# Side-chain swaps in a nanobody against dihydrolipoyl dehydrogenase

The starting design was a nanobody with no reliably predicted position on its target, a Bacillales dihydrolipoyl dehydrogenase or possibly one domain of it. Every structure and outcome here reflects a model's view of the interface, not a laboratory measurement.

Target: MGGENMANDTKDIIVAILKYLEDSLDEERIDFNKVNPEALGISAPKHSRILSMMIEEGYIDGLRKIPTLGTTYSGYKALEPRITLKGIDYLEANKPTAKVYTILKEIKEWIPGY

Starting nanobody: EVQLVESGGGLVQPGGSLRLSCAASGFTVFFAFMGWFRQAPGQEREFVALIDPLFGITDYSDSARGRFTISRDNAKNTVYLQMNSLKPEDTGVYFCAAIRINPILLRILELYWGQGTQVTVSS

Co-folded model of the target and the binder:
Amino acid sequence: MGGENMANDTKDIIVAILKYLEDSLDEERIDFNKVNPEALGISAPKHSRILSMMIEEGYIDGLRKIPTLGTTYSGYKALEPRITLKGIDYLEANKPTAKVYTILKEIKEWIPGY
Amino acid sequence: EVQLVESGGGLVQPGGSLRLSCAASGFTVFFAFMGWFRQAPGQEREFVALIDPLFGITDYSDSARGRFTISRDNAKNTVYLQMNSLKPEDTGVYFCAAIRINPILLRILELYWGQGTQVTVSS
């Protein structure tokens, strides 16, 4: 649970949101609650700030910023949440590898019959 | 509360096909390792198929490779096992498994099993 984990955690969250939206391109209606703070295992402030970073970089679109009183972060309402071409480029360049392989090795050792 | 509900098992002749379903609730299958395991009478539970979170990379046992296909439907929060070219040695109880991972600790948070669905391939 060091600084490496925290840095990877943020990029992993960005990739998770992007991948979800890319996989949802065929869906008539995208349920953005599938990538809410609880689903991703992060706090509401972190989620909001990650969304803000993604929007500023042009990775995602279709969200409306909602000011919130008493906080230093924004709320967002998902109108037509979508991945952009820039988001797809980021996803291609940042596919997770080492962290997944570490977890997969632990799964093989821990689960009976695997 | 996490629940896994399998369905689609039954009796089938050798060479036949079945599609197993695993409807999940209490978590999102997209963010979990999802898998199928099976257990024949008097045998230990054995791995059949696994699908990774996010990118959906699949892994299969040697006996399943080429005949079985694991897939998921994120909108229905359901995982499937398409079983083709079934053989009597495929007979057993098939269990859906969900493996949730703590990304901070890089270790398994919880392993969940369904109740199982019986698959019988009679010669």

Numbering runs sequentially along each chain, not by an antibody scheme, and residues belong to the nanobody unless assigned to the target. Each candidate was compared with the parent sequence, the best design up to that point.

## Phenylalanine 30 to tyrosine, isoleucine 99 to methionine

Modelled with the target, the Tyr30/Met99 candidate was seemingly a weaker binder and was dropped. The swaps added a hydroxyl in CDR1 and a more flexible side chain in CDR3, but neither design docked reliably, so contacts could not explain the loss.

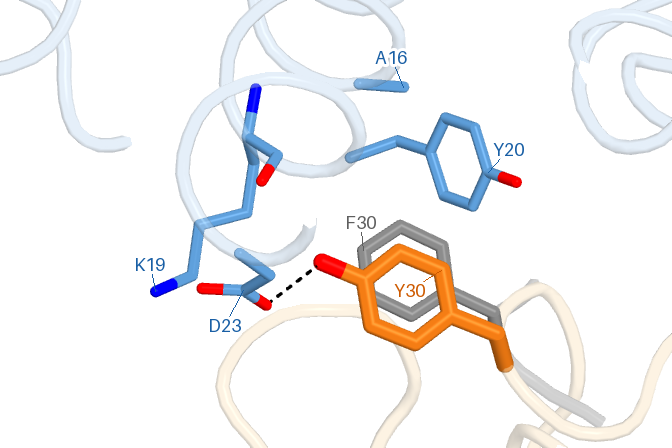
Phenylalanine 30 (gray) to tyrosine (orange), with target Ala16, Lys19, Tyr20 and Asp23 (blue). Throughout, dashed lines are the polar contacts of just the one model drawn; only those that persist from model to model count as bonds in the text.

## Leucine 105 to tyrosine

The binding prediction for Tyr105 was essentially no change, and the parent sequence stayed. With either an aliphatic or an aromatic side chain at this CDR3 position, the placement was uncertain.

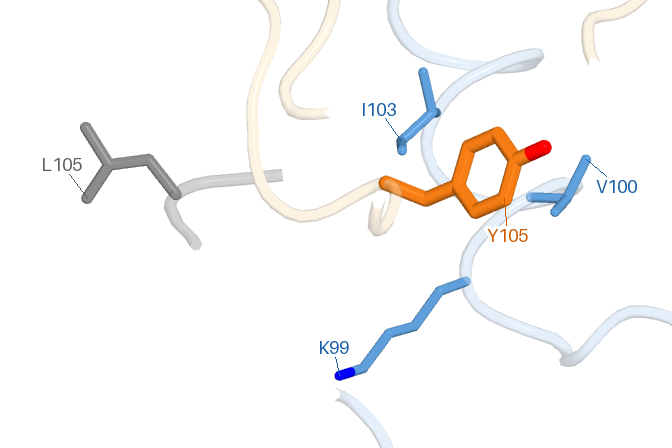
Leucine 105 to tyrosine, the old binder overlaid on the new pose, with target Lys99, Val100 and Ile103.

## Phenylalanine 30 to leucine, phenylalanine 55 to tyrosine, isoleucine 99 to valine, leucine 109 to phenylalanine

The predicted affinity conferred by these swaps exceeded that of the parent sequence, and all four were kept. A well-defined complex emerged. Leu30 in CDR1 lay against the target's helical Lys19 and Tyr20, and Tyr55 in CDR2 against target Val15 and Pro96. In CDR3, Val99 met target Ile111, while Phe109 rested on target Ile107 and Trp110. Matching of largely nonpolar surfaces probably helped, although no single swap could be credited.

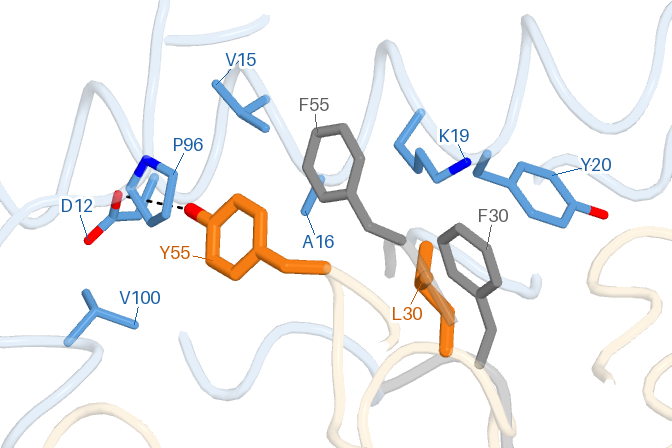
Phenylalanine 55 to tyrosine and phenylalanine 30 to leucine, with target Val15, Lys19, Tyr20 and Pro96.

## Leucine 50 to phenylalanine, leucine 111 to isoleucine

The Phe50/Ile111 candidate showed far poorer predicted binding and was discarded. Leu50 in CDR2 had touched target Lys108, Ile111 and Tyr114, and Leu111 in CDR3 target Pro112. Afterwards no dependable pose remained. Both swaps preserved hydrophobicity, suggesting a problem of shape at one or both sites.

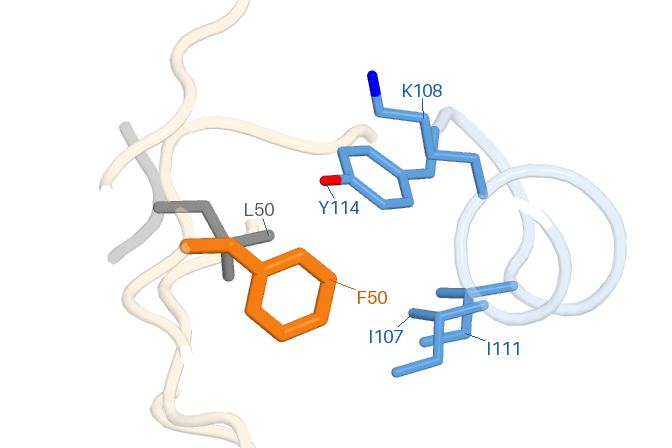
Leucine 50 to phenylalanine, with target Lys108, Ile111 and Tyr114.

## Aspartate 59 to phenylalanine, leucine 106 to phenylalanine

Per the model, binding moved downward with Phe59 and Phe106, so neither was kept. Asp59 in CDR2 had hydrogen-bonded to target Tyr114, and Leu106 in CDR3 had leaned on target Ile103. The candidate's placement was uncertain, perhaps because a phenyl ring cannot supply that hydrogen bond, or because position 106 became too bulky.

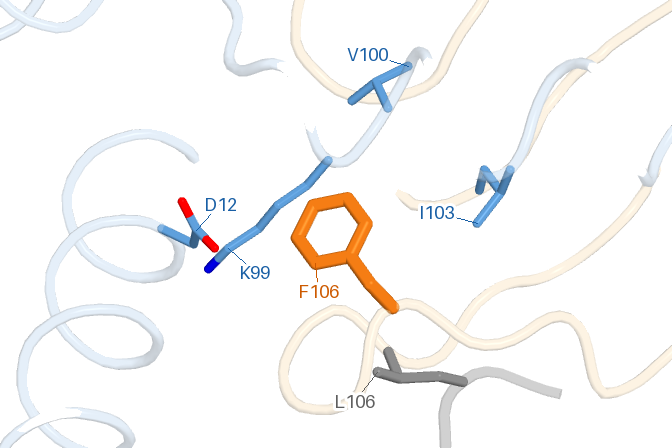
Leucine 106 to phenylalanine, with target Lys99, Val100 and Ile103.

## Phenylalanine 31 to tyrosine, tyrosine 55 to leucine

In the modelled complex, the Tyr31/Leu55 candidate appeared a much weaker binder and was rejected. Phe31 in CDR1 had nestled among target Ala16, Val35, Ala39 and Leu40, while Tyr55 had covered target Val15 and Pro96. A hydroxyl in the first nonpolar patch, or a missing ring at the second, may explain why the pose became unreliable.

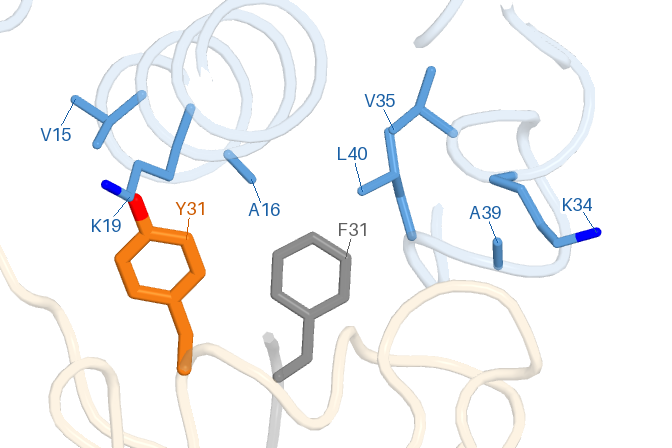
Phenylalanine 31 to tyrosine, with target Ala16, Val35, Ala39 and Leu40.

## Leucine 50 to tyrosine, aspartate 59 to isoleucine

The computed binding call for Tyr50 with Ile59 was a loss, leaving the parent sequence in place. Both original CDR2 residues had engaged target Tyr114, and the candidate had no settled position. Crowding at 50 or removal of Asp59's hydrogen bond could have been responsible.

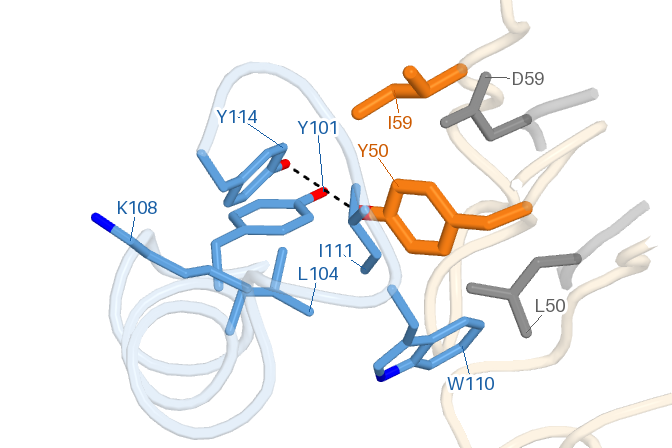
Leucine 50 to tyrosine and aspartate 59 to isoleucine, with target Lys108, Ile111 and Tyr114.

## Proline 53 to asparagine, tyrosine 55 to histidine, proline 103 to valine, phenylalanine 109 to glutamine

The expected affinity with these swaps trailed that of the parent sequence, and none was retained. In CDR2, Pro53 had contacted target Leu104, and Tyr55 target Val15 and Pro96. In CDR3, Pro103 had met target Leu40, and Phe109 target Ile107 and Trp110. Three swaps brought more polar groups to these hydrophobic sites, plausibly explaining why the candidate no longer docked convincingly.

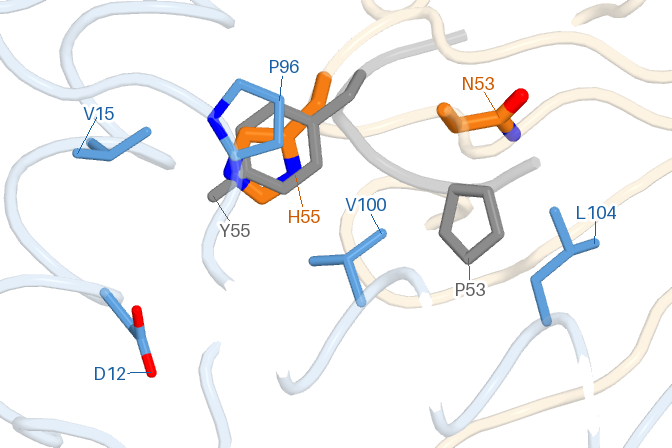
Tyrosine 55 to histidine and proline 53 to asparagine, with target Val15, Pro96 and Leu104.

## Phenylalanine 31 to isoleucine

The Ile31 candidate showed far better predicted binding and became the parent sequence. Of the ring's former partners, isoleucine kept only target Leu40, and the nanobody shifted. Thr28 gave up its packing and hydrogen bond with target Lys34, settling against target Ala39 and Leu40 with a backbone-to-backbone hydrogen bond to that alanine. Phe33 left target Lys108. The smaller side chain may have let CDR1 seat more favorably, despite touching less itself.

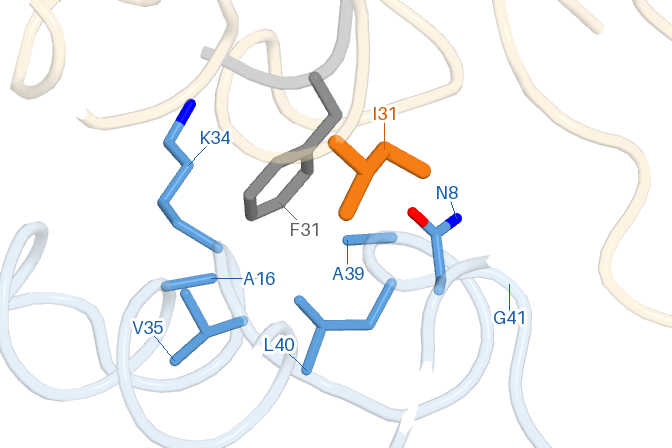
Phenylalanine 31 to isoleucine, with target Ala16, Lys34, Ala39 and Leu40.

## Leucine 54 to glutamate, glutamate 110 to asparagine

Modelled binding fell sharply with Glu54 and Asn110, and the pair was dropped. Leu54 in CDR2 had pressed on target Val15 and Ala16, whereas Glu110 in CDR3 had only grazed target Trp110. No trustworthy pose survived. Charge on a nonpolar patch was a plausible cause, but this candidate could not separate the swaps.

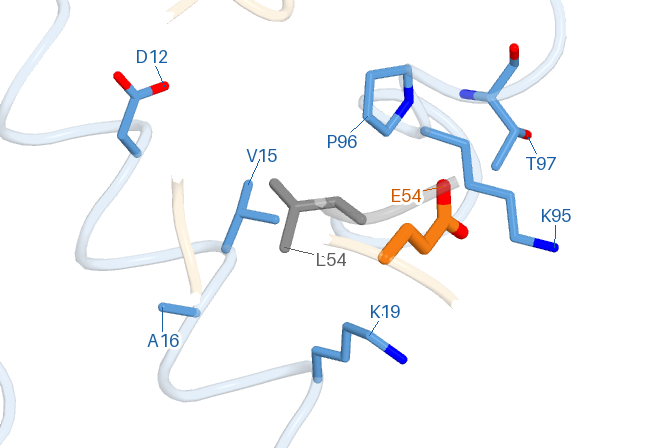
Leucine 54 to glutamate, with target Asp12, Val15 and Ala16.

## Leucine 30 to valine, leucine 50 to tryptophan, aspartate 59 to valine, phenylalanine 109 to tryptophan

As modelled, this candidate seemed a far weaker binder and was set aside. Leu30 had touched target Ala16, Lys19 and Tyr20, and Phe109 target Ile103, Glu106, Ile107 and Trp110. Leu50 and Asp59 had both engaged target Tyr114, with Asp59 also forming a salt bridge to target Lys108. Shorter reach, bulky indoles or the missing charge could each have left the placement unresolved.

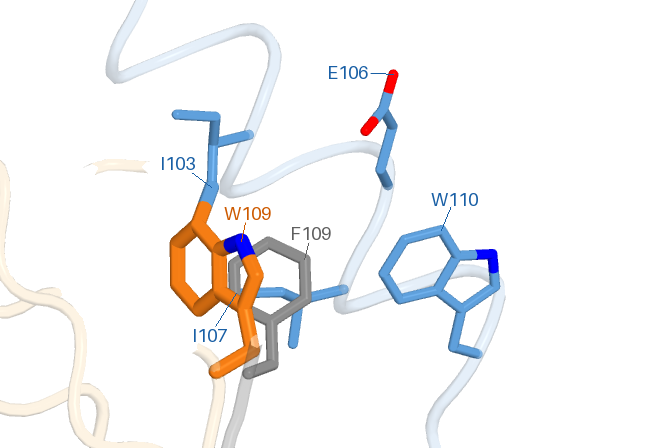
Phenylalanine 109 to tryptophan, with target Ile103, Glu106, Ile107 and Trp110.

## Glutamate 110 to lysine

The binding prediction for Lys110 was a large loss, so glutamate stayed. Glu110 had merely brushed target Trp110, yet reversing its charge left no reliable pose. Direct contacts did not explain so large an effect.

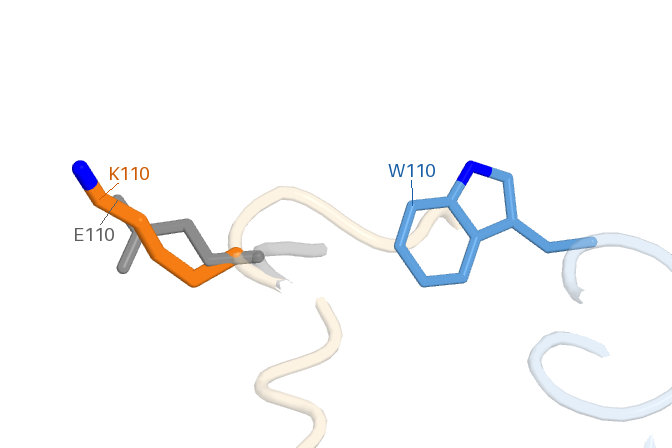
Glutamate 110 to lysine, overlaid on the earlier pose, with target Trp110.

## Isoleucine 57 to threonine

The computed affinity conferred by Thr57 fell far short of the parent sequence's, and the swap was rejected. Ile57 in CDR2 had sat against target Thr97, Val100 and Tyr101. Threonine made no consistent contact, and nearby Tyr55 lost target Val100. This patch apparently needed a larger, more hydrophobic side chain.

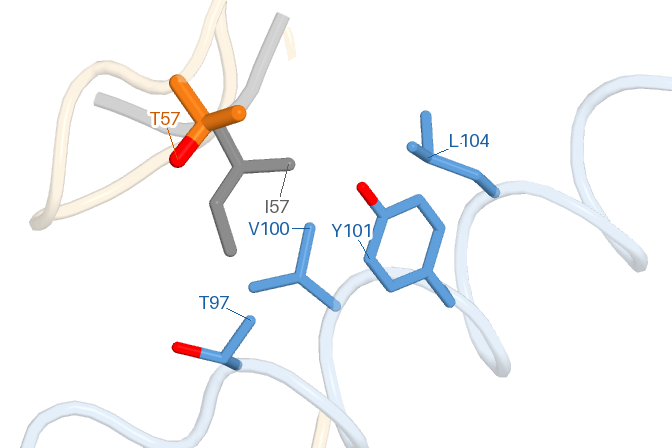
Isoleucine 57 to threonine, with target Thr97, Val100 and Tyr101.

## Threonine 28 to leucine

The Leu28 candidate showed much poorer modelled binding and was not kept. Thr28 in CDR1 had lain on target Ala39 and Leu40, hydrogen-bonded to the alanine's backbone, but the new pose was uncertain. Leucine offers the same backbone groups, so its larger side chain may have prevented the close approach that bond requires.

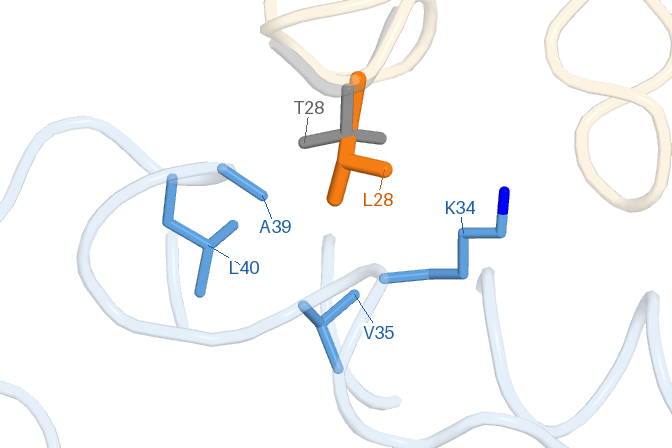
Threonine 28 to leucine, overlaid on the earlier pose, with target Ala39 and Leu40.

## Isoleucine 104 to serine, leucine 106 to proline

Per the model, binding moved upward with Ser104 and Pro106, and both were carried forward. Neither CDR3 position touched the target consistently, before or after. However, neighboring Arg107 gained packing against target Met6 and Glu106, and a salt bridge to that glutamate. One or both swaps may have acted indirectly, shaping the loop to present the arginine.

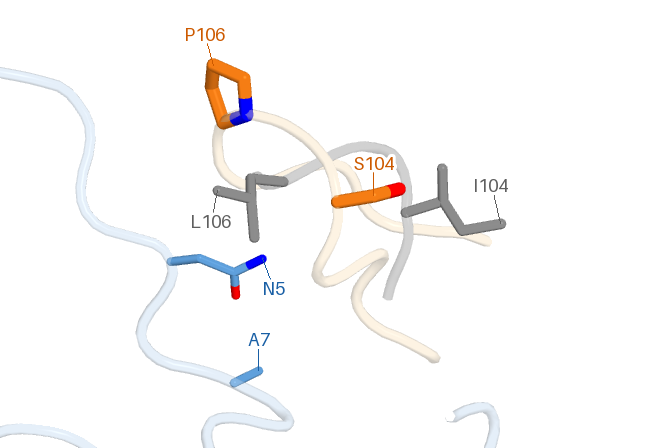
Leucine 106 to proline and isoleucine 104 to serine, with target Asn5 and Ala7.

## Isoleucine 57 to leucine, proline 103 to arginine

Modelled in complex, the Leu57/Arg103 candidate was seemingly a stronger binder and became the parent sequence. Leu57 remained hydrophobic but kept only target Tyr101 among isoleucine's partners. Pro103 had rested on target Asn8, whereas Arg103 just skimmed target Ala7. Arg107 exchanged target Met6 for target Ile103, and Tyr55 lost target Val15. These contacts did not clearly account for the gain.

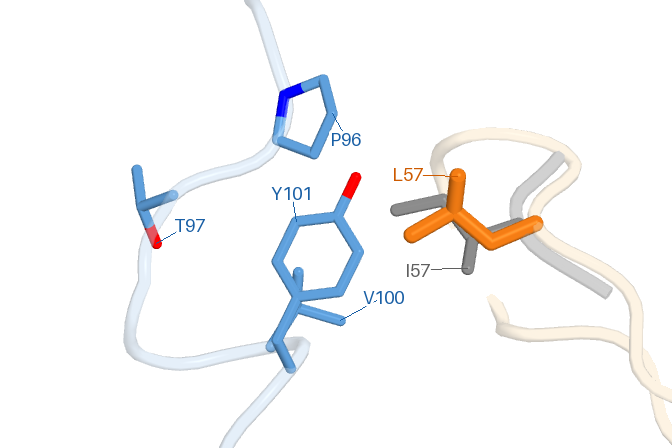
Isoleucine 57 to leucine, with target Thr97, Val100 and Tyr101.

## Tyrosine 55 to histidine

The computed binding call for His55 was a heavy loss, and tyrosine stayed. Tyr55 had spanned target Lys95, Pro96 and Val100, but histidine missed the valine. Its smaller, more polar ring probably covered this junction of loop and helix less well.

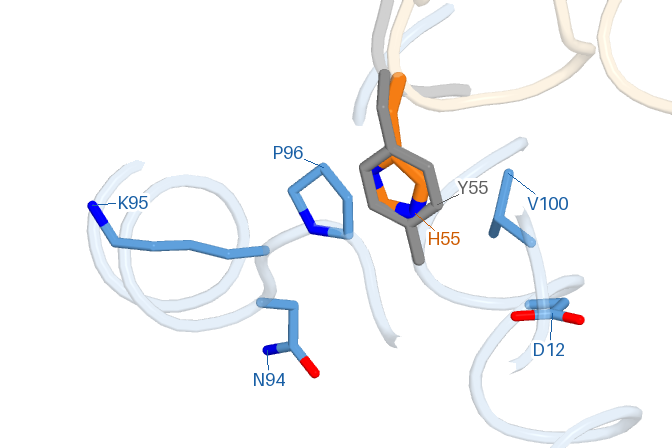
Tyrosine 55 to histidine, with target Lys95, Pro96 and Val100.

## Leucine 54 to glutamate

The predicted affinity with Glu54 alone lagged far behind that of the parent sequence, so leucine remained. Leu54 had fitted against target Asp12, Val15 and Ala16, and glutamate left no dependable pose. Burying a carboxylate on a nonpolar helix face, beside another acid, was probably costly.

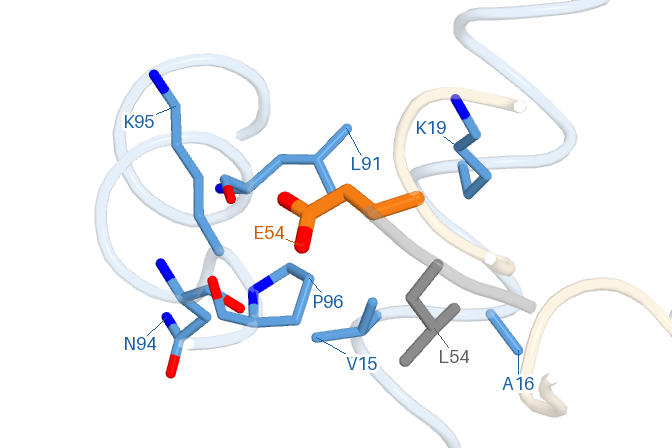
Leucine 54 to glutamate, with target Val15, Ala16 and Lys19.

## The final design and what the target favored

The best design was the Leu57/Arg103 candidate, which also carried Leu30, Ile31, Tyr55, Val99, Ser104, Pro106 and Phe109. It had a confidently modelled interface and was predicted to bind far better than the start.

Final nanobody: EVQLVESGGGLVQPGGSLRLSCAASGFTVLIAFMGWFRQAPGQEREFVALIDPLYGLTDYSDSARGRFTISRDNAKNTVYLQMNSLKPEDTGVYFCAAVRINRSLPRIFELYWGQGTQVTVSS

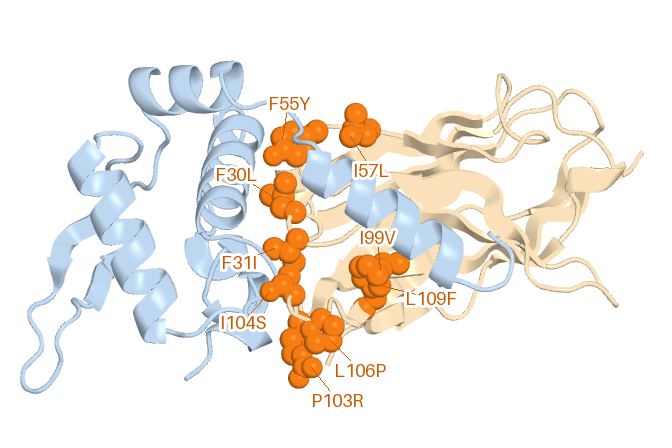
The final complex, with the target pale blue, the binder pale orange and side chains differing from the start as orange spheres.

The predictions favored a largely hydrophobic interface. In CDR1, leucine 30 covered target Ala16, Lys19 and Tyr20, while compact Thr28 and Ile31 sat at target Leu40. CDR2 did best with leucine at 54, tyrosine at 55 and an aliphatic residue at 57. Phe33, Val99, Ile101, Phe109 and Leu111 lined the target helix running through Ile103, Ile107 and Trp110. Just beyond it, framework Phe37 met target Ile111, and Phe47 and Leu50 met target Tyr114. Complementary charges completed the fit, with Asp59 facing target Lys108 and Arg107 facing target Glu106.

Single swaps argued against leucine at 28, phenylalanine at 31, glutamate at 54, histidine at 55, threonine at 57 and lysine at 110. The predictions also disfavored aromatic residues at 50 and hydrophobic replacements for Asp59, though less certainly, because those were tried only alongside other swaps.